The binder covered a mostly helical surface of proteasome subunit beta type-3 from Picea mariana, where exposed hydrophobic side chains lay among positively charged ones. It was a 116-residue nanobody, numbered here sequentially along its chain rather than by an antibody scheme. All structures and binding effects were computed, and none was measured.

Target sequence: MSIFEYNGSALVAMVGKNCFAIASDRRLGVQLQTIATDFQRIFKIHDKLYVGLSGLATDVQTLYQRFAFRHKLYQLREERNMRPETFASLVSALLYEKRFGPYFCQPVIAGLGEDDKPFICTMDSIGAKELAKDFVVAGTAAESLYGACESMYKPDMEPEELFETISQALLSSIDRDCLSGWGGHVYVVSPNQVIERTLKGRMD

Starting nanobody: EVKLVESGGGLVQPGGSLRLSCAASGSNFSSLLMGWYRQTPGKQRDLVADIYRGRSPSYGDSVKGRFTISRDNTKNTVYLQMNSLKPEDTAVYYCYGFNMDLTEYWGQGTQVTVSS

Here is the predicted structure of the unmutated complex.
Amino acid sequence: MSIFEYNGSALVAMVGKNCFAIASDRRLGVQLQTIATDFQRIFKIHDKLYVGLSGLATDVQTLYQRFAFRHKLYQLREERNMRPETFASLVSALLYEKRFGPYFCQPVIAGLGEDDKPFICTMDSIGAKELAKDFVVAGTAAESLYGACESMYKPDMEPEELFETISQALLSSIDRDCLSGWGGHVYVVSPNQVIERTLKGRMD
Amino acid sequence: EVKLVESGGGLVQPGGSLRLSCAASGSNFSSLLMGWYRQTPGKQRDLVADIYRGRSPSYGDSVKGRFTISRDNTKNTVYLQMNSLKPEDTAVYYCYGFNMDLTEYWGQGTQVTVSS
Repeated sequence: MSIFEYNGSALVAMVGKNCFAIASDRRLGVQLQTIATDFQRIFKIHDKLYVGLSGLATDVQTLYQRFAFRHKLYQLREERNMRPETFASLVSALLYEKRFGPYFCQPVIAGLGEDDKPFICTMDSIGAKELAKDFVVAGTAAESLYGACESMYKPDMEPEELFETISQALLSSIDRDCLSGWGGHVYVVSPNQVIERTLKGRMD
Repeated sequence: EVKLVESGGGLVQPGGSLRLSCAASGSNFSSLLMGWYRQTPGKQRDLVADIYRGRSPSYGDSVKGRFTISRDNTKNTVYLQMNSLKPEDTAVYYCYGFNMDLTEYWGQGTQVTVSS
């Protein structure tokens, strides 16, 4: 079992019409043993920018704090929030800095850019970016998530439909992954509204 | 826990100078991002200046060239030297601290008034 599978995770982001969604499971585990069922993997950087962190749970909090602090330094110097593209480049650079002793974490970045254009991106543990126009996945459930997203995704979904779609993709995929589960957290972000929901999953 | 206490505010004529001080109590001062914000009635707090180890200080556009932020880690103190003061600089000035664990610290504020 690789170190990326030690805790397990499911993480997905999707693009909608002038909105994005990002969702994760809530399980904290040690291999097959569940330790907690309300573990946070999705963090708000600012009102229009979120990051999800899959992989080793001990690296999740450290990376979140580093990314958020660096965003704060940018806010102070530039007197504005980072665009998602700029944040993705920062994250990529910070991960690459540790390429010879990397964090065991794969981020998913989702945000609204210039003119509220949605942006999503994922990376490997050393910062190689993968951009997508529709959806990105990460975690031990990534293969199942990808299949669910391919089956369910439609372009130009409005926020409520995007919520339904990402929720169904997440819940169906965590049912097939013993290293993730216990429902999920879902954020759907549009220019004037944030939908935040905790999903109930199977409890068996 | 960090506590921040400002001093040095007051009344000054246009073109004058003031030096604000912010004394920090608690451990970890040298690792904090420190700064100054100001607020006029009915408006949000505006960033005036910030200072962080290993980086040059940053300033808001309206104060560049007139204000200077500095810190003395042996005294756990941040300073704001304000020169060429204008009536629009009138505000309550707040000391600000930000830790790497994302905790924010605010002082109580000190009034600066620039009257013509």

In the starting model, the target's F69, L73 and L76 formed a hydrophobic patch. The binder's L33 lay across it, helped by Y52 from CDR2 and by F98, M100 and L102 from CDR3. Nearby, the target's K72 formed a salt bridge with binder E104 and a hydrogen bond with binder Y96. Each variant was compared with the incumbent, the best design up to that point.

## Variant 1: L33F

Engineered into CDR1 of the starting design, the L33F mutation was predicted to loosen binding sharply. The leucine had rested against the target's F69, L73 and L76, and with phenylalanine no reliable bound arrangement emerged. Both residues are hydrophobic, so the larger, rigid ring may have fitted poorly among its neighbours in this design.

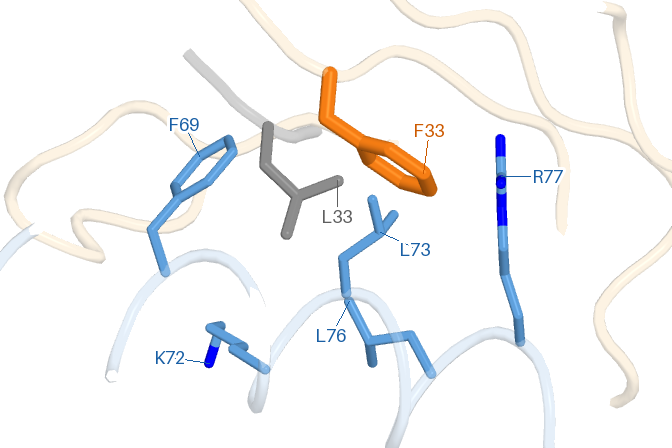
L33F beside target F69, K72, L73, L76 and R77, with the old side chain gray, the new one orange and the target's residues blue. These views use one predicted model apiece and draw its polar contacts as dashes; the text follows the consensus of the predictions, so the two can differ.

## Variant 2: L102H

In comparison to the incumbent, the binder carrying L102H in CDR3 showed a large loss of predicted affinity. L102 had nestled against the target's Y64, Q65, A68 and F69, whereas the histidine variant could not be placed with certainty. A polar, flat imidazole was probably a poor substitute for an aliphatic group on this largely nonpolar surface.

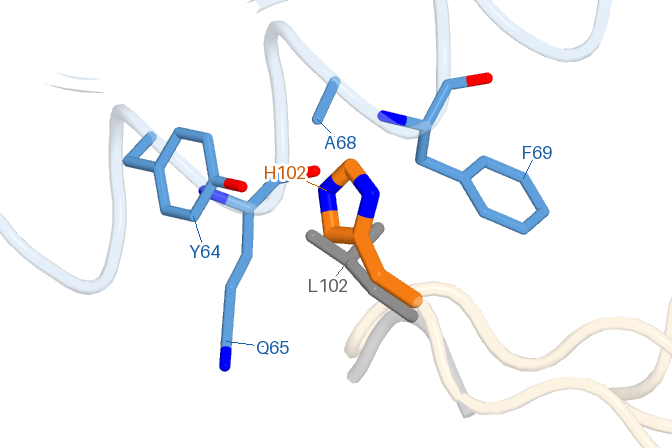
L102H laid onto the earlier design's pose, with target Y64, Q65, A68 and F69.

## Variant 3: Y52K

Y52K, in CDR2, counted as a clear loser for predicted binding, far behind the incumbent. The tyrosine ring had covered the target's F69 and L73, and the lysine variant found no dependable position on the target. The mutation removed a broad packing face and brought positive charge toward an already basic helix, either of which could have been costly.

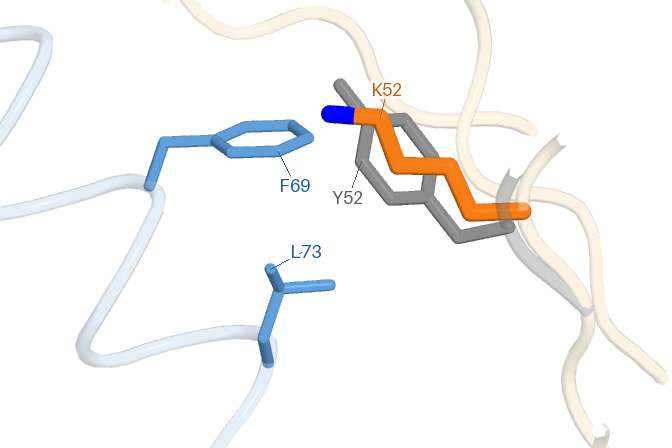
Y52K superimposed on the earlier design's pose, with target F69 and L73.

## Variant 4: D101G

D101G, in CDR3, amounted to a major downgrade in modelled binding. The aspartate had only grazed the target's Q65, yet without it the complex became uncertain. So slight a contact did not explain the result. Glycine may have made the loop too flexible, or the lost negative charge may have mattered near a basic surface.

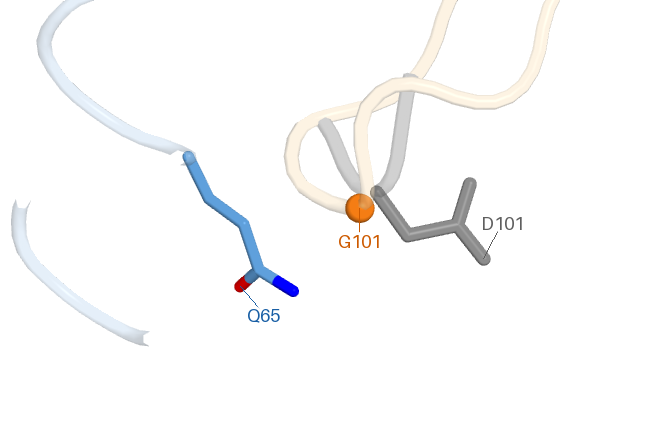
D101G and target Q65.

## Variant 5: F98L

Introduced into CDR3, the F98L mutation tightened predicted binding. Leucine touched the same target residues as phenylalanine had, F69 and K72, but the interface shifted elsewhere. The binder's L33, L47 and D50 lost contact with target L76, and D50 instead lay against target R77 and formed a salt bridge with it. Binder R55 also came near the like-charged target R70.

The smaller side chain plausibly let the nanobody settle differently, giving the D50 carboxylate a charged partner in place of a hydrophobic one. The F98L design became the incumbent.

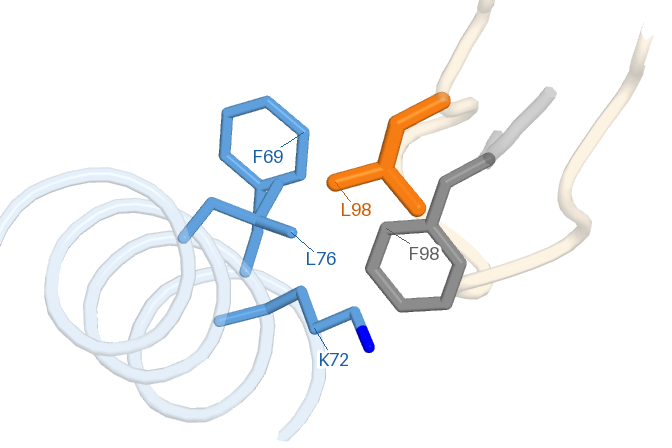
F98L with target F69, K72 and L76.

## Variant 6: E104Q

Relative to the new incumbent, the binder with E104Q in CDR3 suffered a steep fall in computed affinity. E104 had formed a salt bridge with the target's K72, and the glutamine variant yielded no trustworthy complex. Glutamine keeps nearly the same shape and can still form hydrogen bonds, which pointed to the negative charge as the important feature.

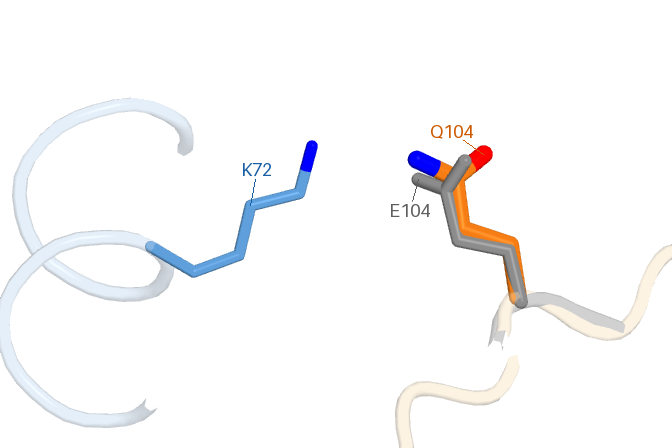
E104Q laid onto the earlier design's pose, with target K72.

## Variant 7: L98M

L98M, in CDR3, lost heavily in predicted binding. Leucine had sat against the target's F69 and K72, while with methionine the binding geometry was left unresolved. The two are similar in size and both nonpolar, so the position appeared sensitive to shape, perhaps suiting a compact branched tip better than a long, flexible chain.

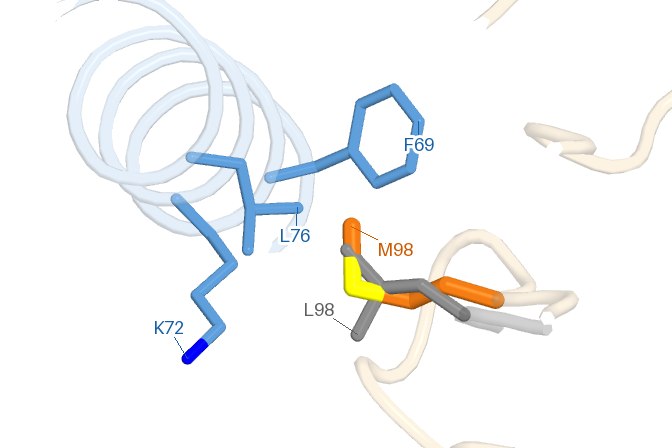
L98M with target F69, K72 and L76.

## Variant 8: Y52F

Y52F, in CDR2, was essentially a neutral mutation for predicted binding. Phenylalanine lay against the target's F69 just as tyrosine had, and binder R55 moved away from target R77 without evident benefit. Taken with Y52K, this suggested that the ring did the work and the hydroxyl was dispensable. The incumbent kept its tyrosine.

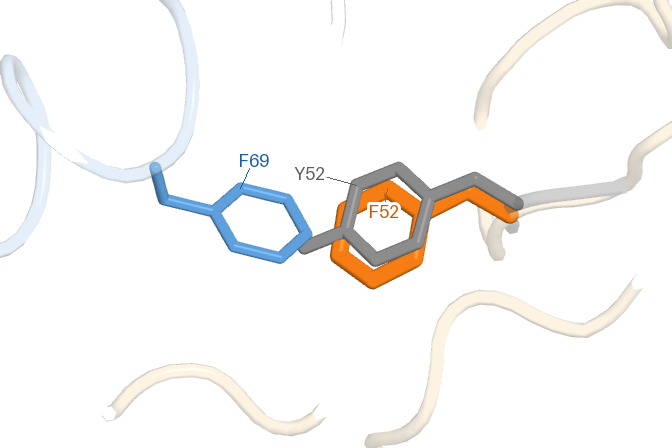
Y52F and target F69.

## Variant 9: S58I

Built into CDR2 of the incumbent, S58I weakened modelled binding. Isoleucine, like serine, touched the target's R77, and binder L47 now reached that arginine too, while binder R55 drew away from it. However, the backbone hydrogen bond between binder S56 and R77 disappeared, and binder D46 approached the like-charged target E79. The branched side chain apparently offered too little in return, and it was not retained.

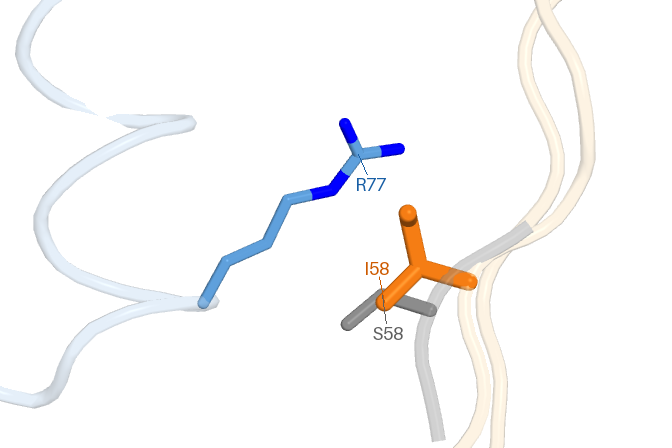
S58I and target R77.

## Variant 10: D50Q

Compared with the incumbent, the binder bearing D50Q in CDR2 showed a severe drop in expected affinity. D50 had both touched the target's R77 and paired with its charge, and the glutamine variant had no well-defined placement. Loss of the salt bridge was the likeliest cause, although glutamine is also longer and may have crowded the site.

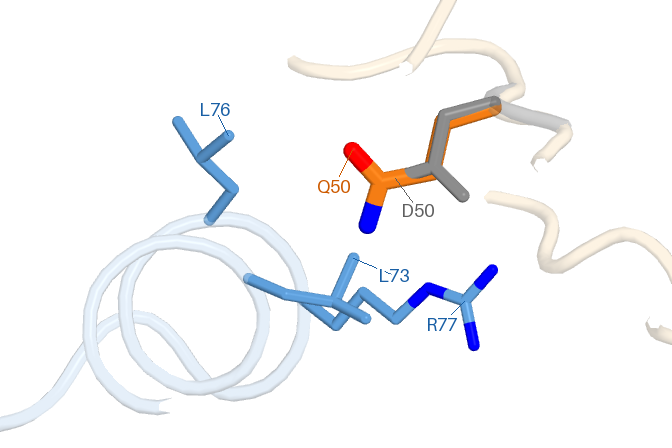
D50Q superimposed on the earlier design's pose, with target L73, L76 and R77.

## Variant 11: S58F

S58F, in CDR2, came out a winner for predicted binding. Phenylalanine took over the serine's contact with target R77, and binder L47 joined it there. D50 packed less closely against the arginine but kept its salt bridge. As with isoleucine, the hydrogen bond from binder S56 was lost and binder D46 neared target E79.

Because the two mutations caused such similar rearrangements, their difference probably lay in the side chain itself. An aromatic face can engage an arginine's guanidinium group through a cation–π interaction, which isoleucine cannot. S58F/F98L became the incumbent.

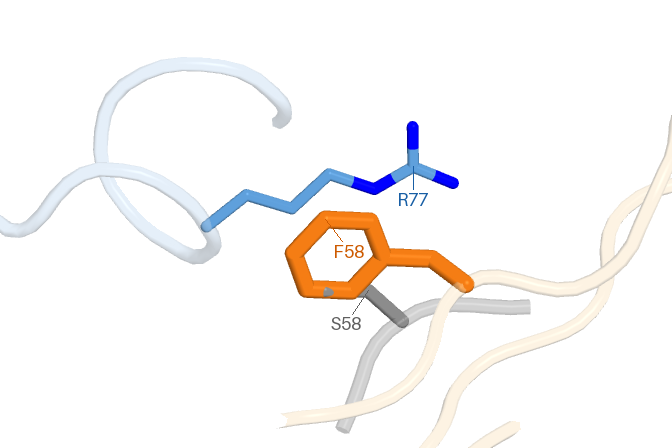
S58F and target R77.

## Variant 12: L33F

Tried in this later background, the CDR1 mutation L33F made little difference to computed binding. Leucine had by now been touching only target L73. Phenylalanine kept that contact and extended to L76, while binder D46 withdrew from target E79. The changed interface seemed to have room for a ring that the starting design had not tolerated, a reminder that a mutation's effect depends on its surroundings. The incumbent retained L33.

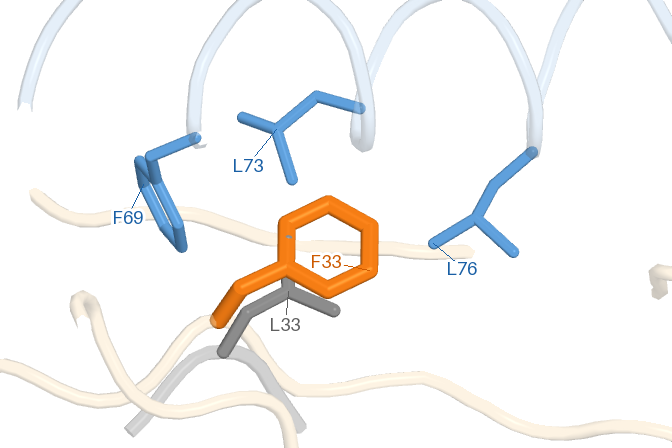
L33F with target F69, L73 and L76.

## Variant 13: L98I

Placed in CDR3 of the incumbent, L98I greatly loosened predicted binding. Isoleucine still met the target's F69 and K72, so the contacts did not account for the loss. It branches nearer the backbone than its isomer leucine, which may have disturbed the loop or the closeness of fit. Leucine had now outperformed phenylalanine, methionine and isoleucine here, and it stayed.

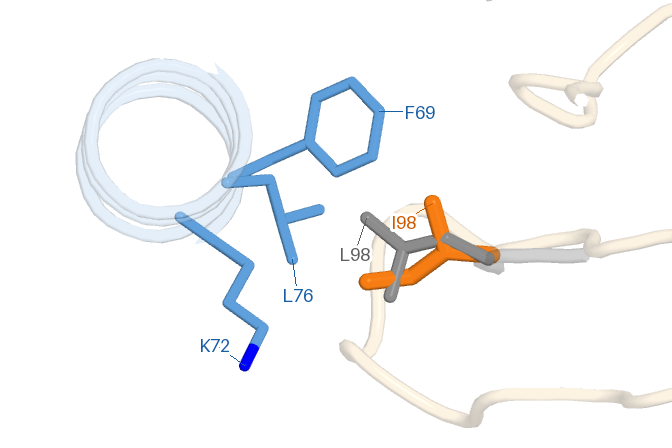
L98I with target F69, K72 and L76.

## Variant 14: F58N

Set against the incumbent, the binder with F58N in CDR2 lost predicted affinity. Asparagine remained in touch with target R77, but binder L47 no longer reached it. Binder D46 also left target E79, which did not make up the deficit. The result fitted the idea that R77 preferred a broad aromatic face to a small polar group, and F58 was kept.

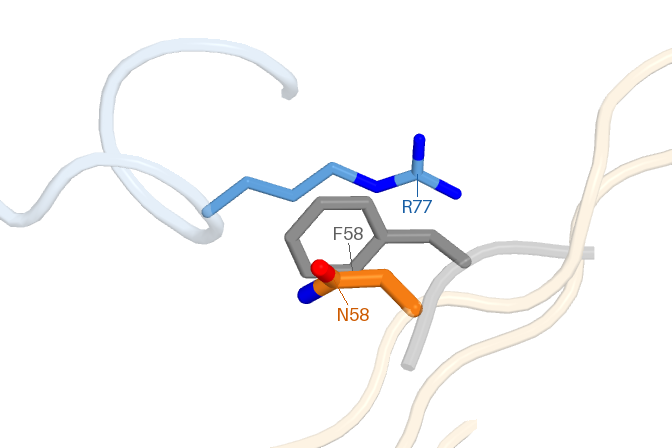
F58N and target R77.

## Variant 15: R55E

R55E, in CDR2, proved a winner in the binding prediction. The binder's arginine had stood close to the target's R70, setting two positive charges together, whereas glutamate formed a salt bridge with it. Reversing the charge presumably removed a repulsion and added an attraction in one step. R55E/S58F/F98L became the incumbent.

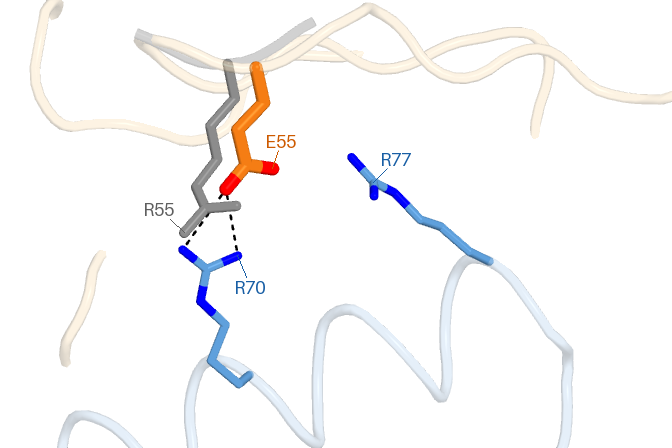
R55E with target R70 and R77.

## Variant 16: M100S

M100S, in CDR3, could be regarded as neutral for modelled binding. Methionine had spread over the target's Q65, R66 and F69. Serine gave up that packing but made a hydrogen bond to Q65, and binder D46 moved away from target E79. The gains and losses seemed to balance at this partly polar site, and the incumbent kept M100.

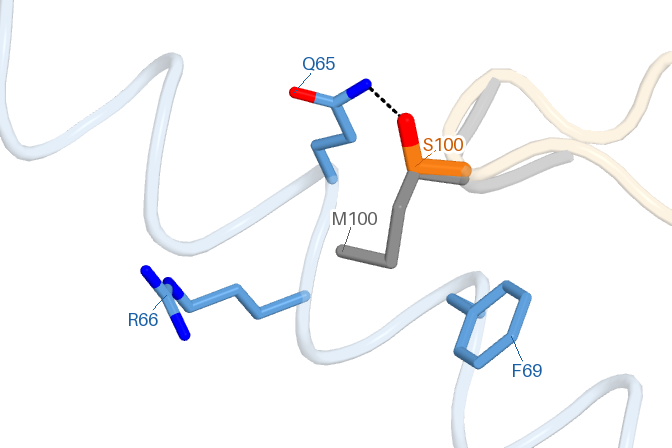
M100S with target Q65, R66 and F69.

## Variant 17: R53G

Engineered into CDR2, the R53G mutation left predicted binding about the same. Neither arginine nor glycine made a lasting contact with the target, and binder D46 again drifted from target E79. Unlike R55, this arginine had no close target charge to oppose, which probably explained why removing it achieved little. It was not carried forward.

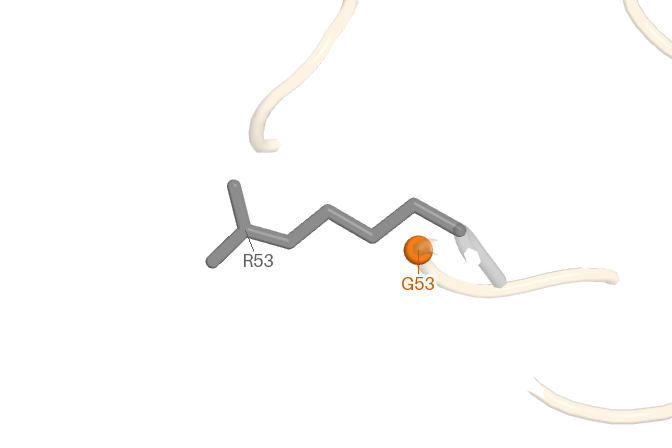
R53G, with no target residue close enough to be drawn.

## The resulting design

The best design overall was R55E/S58F/F98L. It was predicted to bind far better than the starting nanobody, and its interface was modelled with confidence.

Final nanobody: EVKLVESGGGLVQPGGSLRLSCAASGSNFSSLLMGWYRQTPGKQRDLVADIYRGESPFYGDSVKGRFTISRDNTKNTVYLQMNSLKPEDTAVYYCYGLNMDLTEYWGQGTQVTVSS

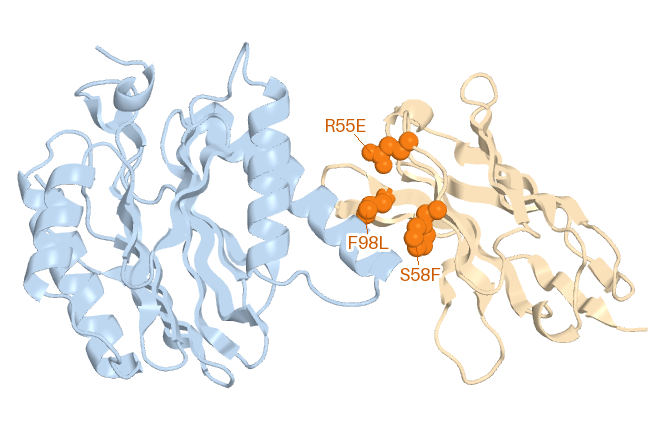
The whole final complex, with the target pale blue, the binder pale orange and the side chains that differ from the start as orange spheres.

## What the target wanted

The predictions favored nonpolar packing around the target's F69. On the binder, this meant leucine specifically at position 98, leucine rather than histidine at 102, and an aromatic ring, tyrosine or phenylalanine, at 52. Around that core they favored acidic partners for the target's basic residues: E104 for K72, D50 for R77 and E55 for R70. An aromatic side chain at binder position 58 gave R77 further support.

Binder positions 53 and 100 tolerated the smaller residues tried, while position 33 accepted phenylalanine only in the later background. The changes to avoid, on these predictions, were neutralizing D50 or E104, placing positive charge at 52 or 55, and putting isoleucine or asparagine at 58. Other hydrophobic shapes at 98 were also disfavored, as was glycine in place of D101, even though that residue scarcely met the target.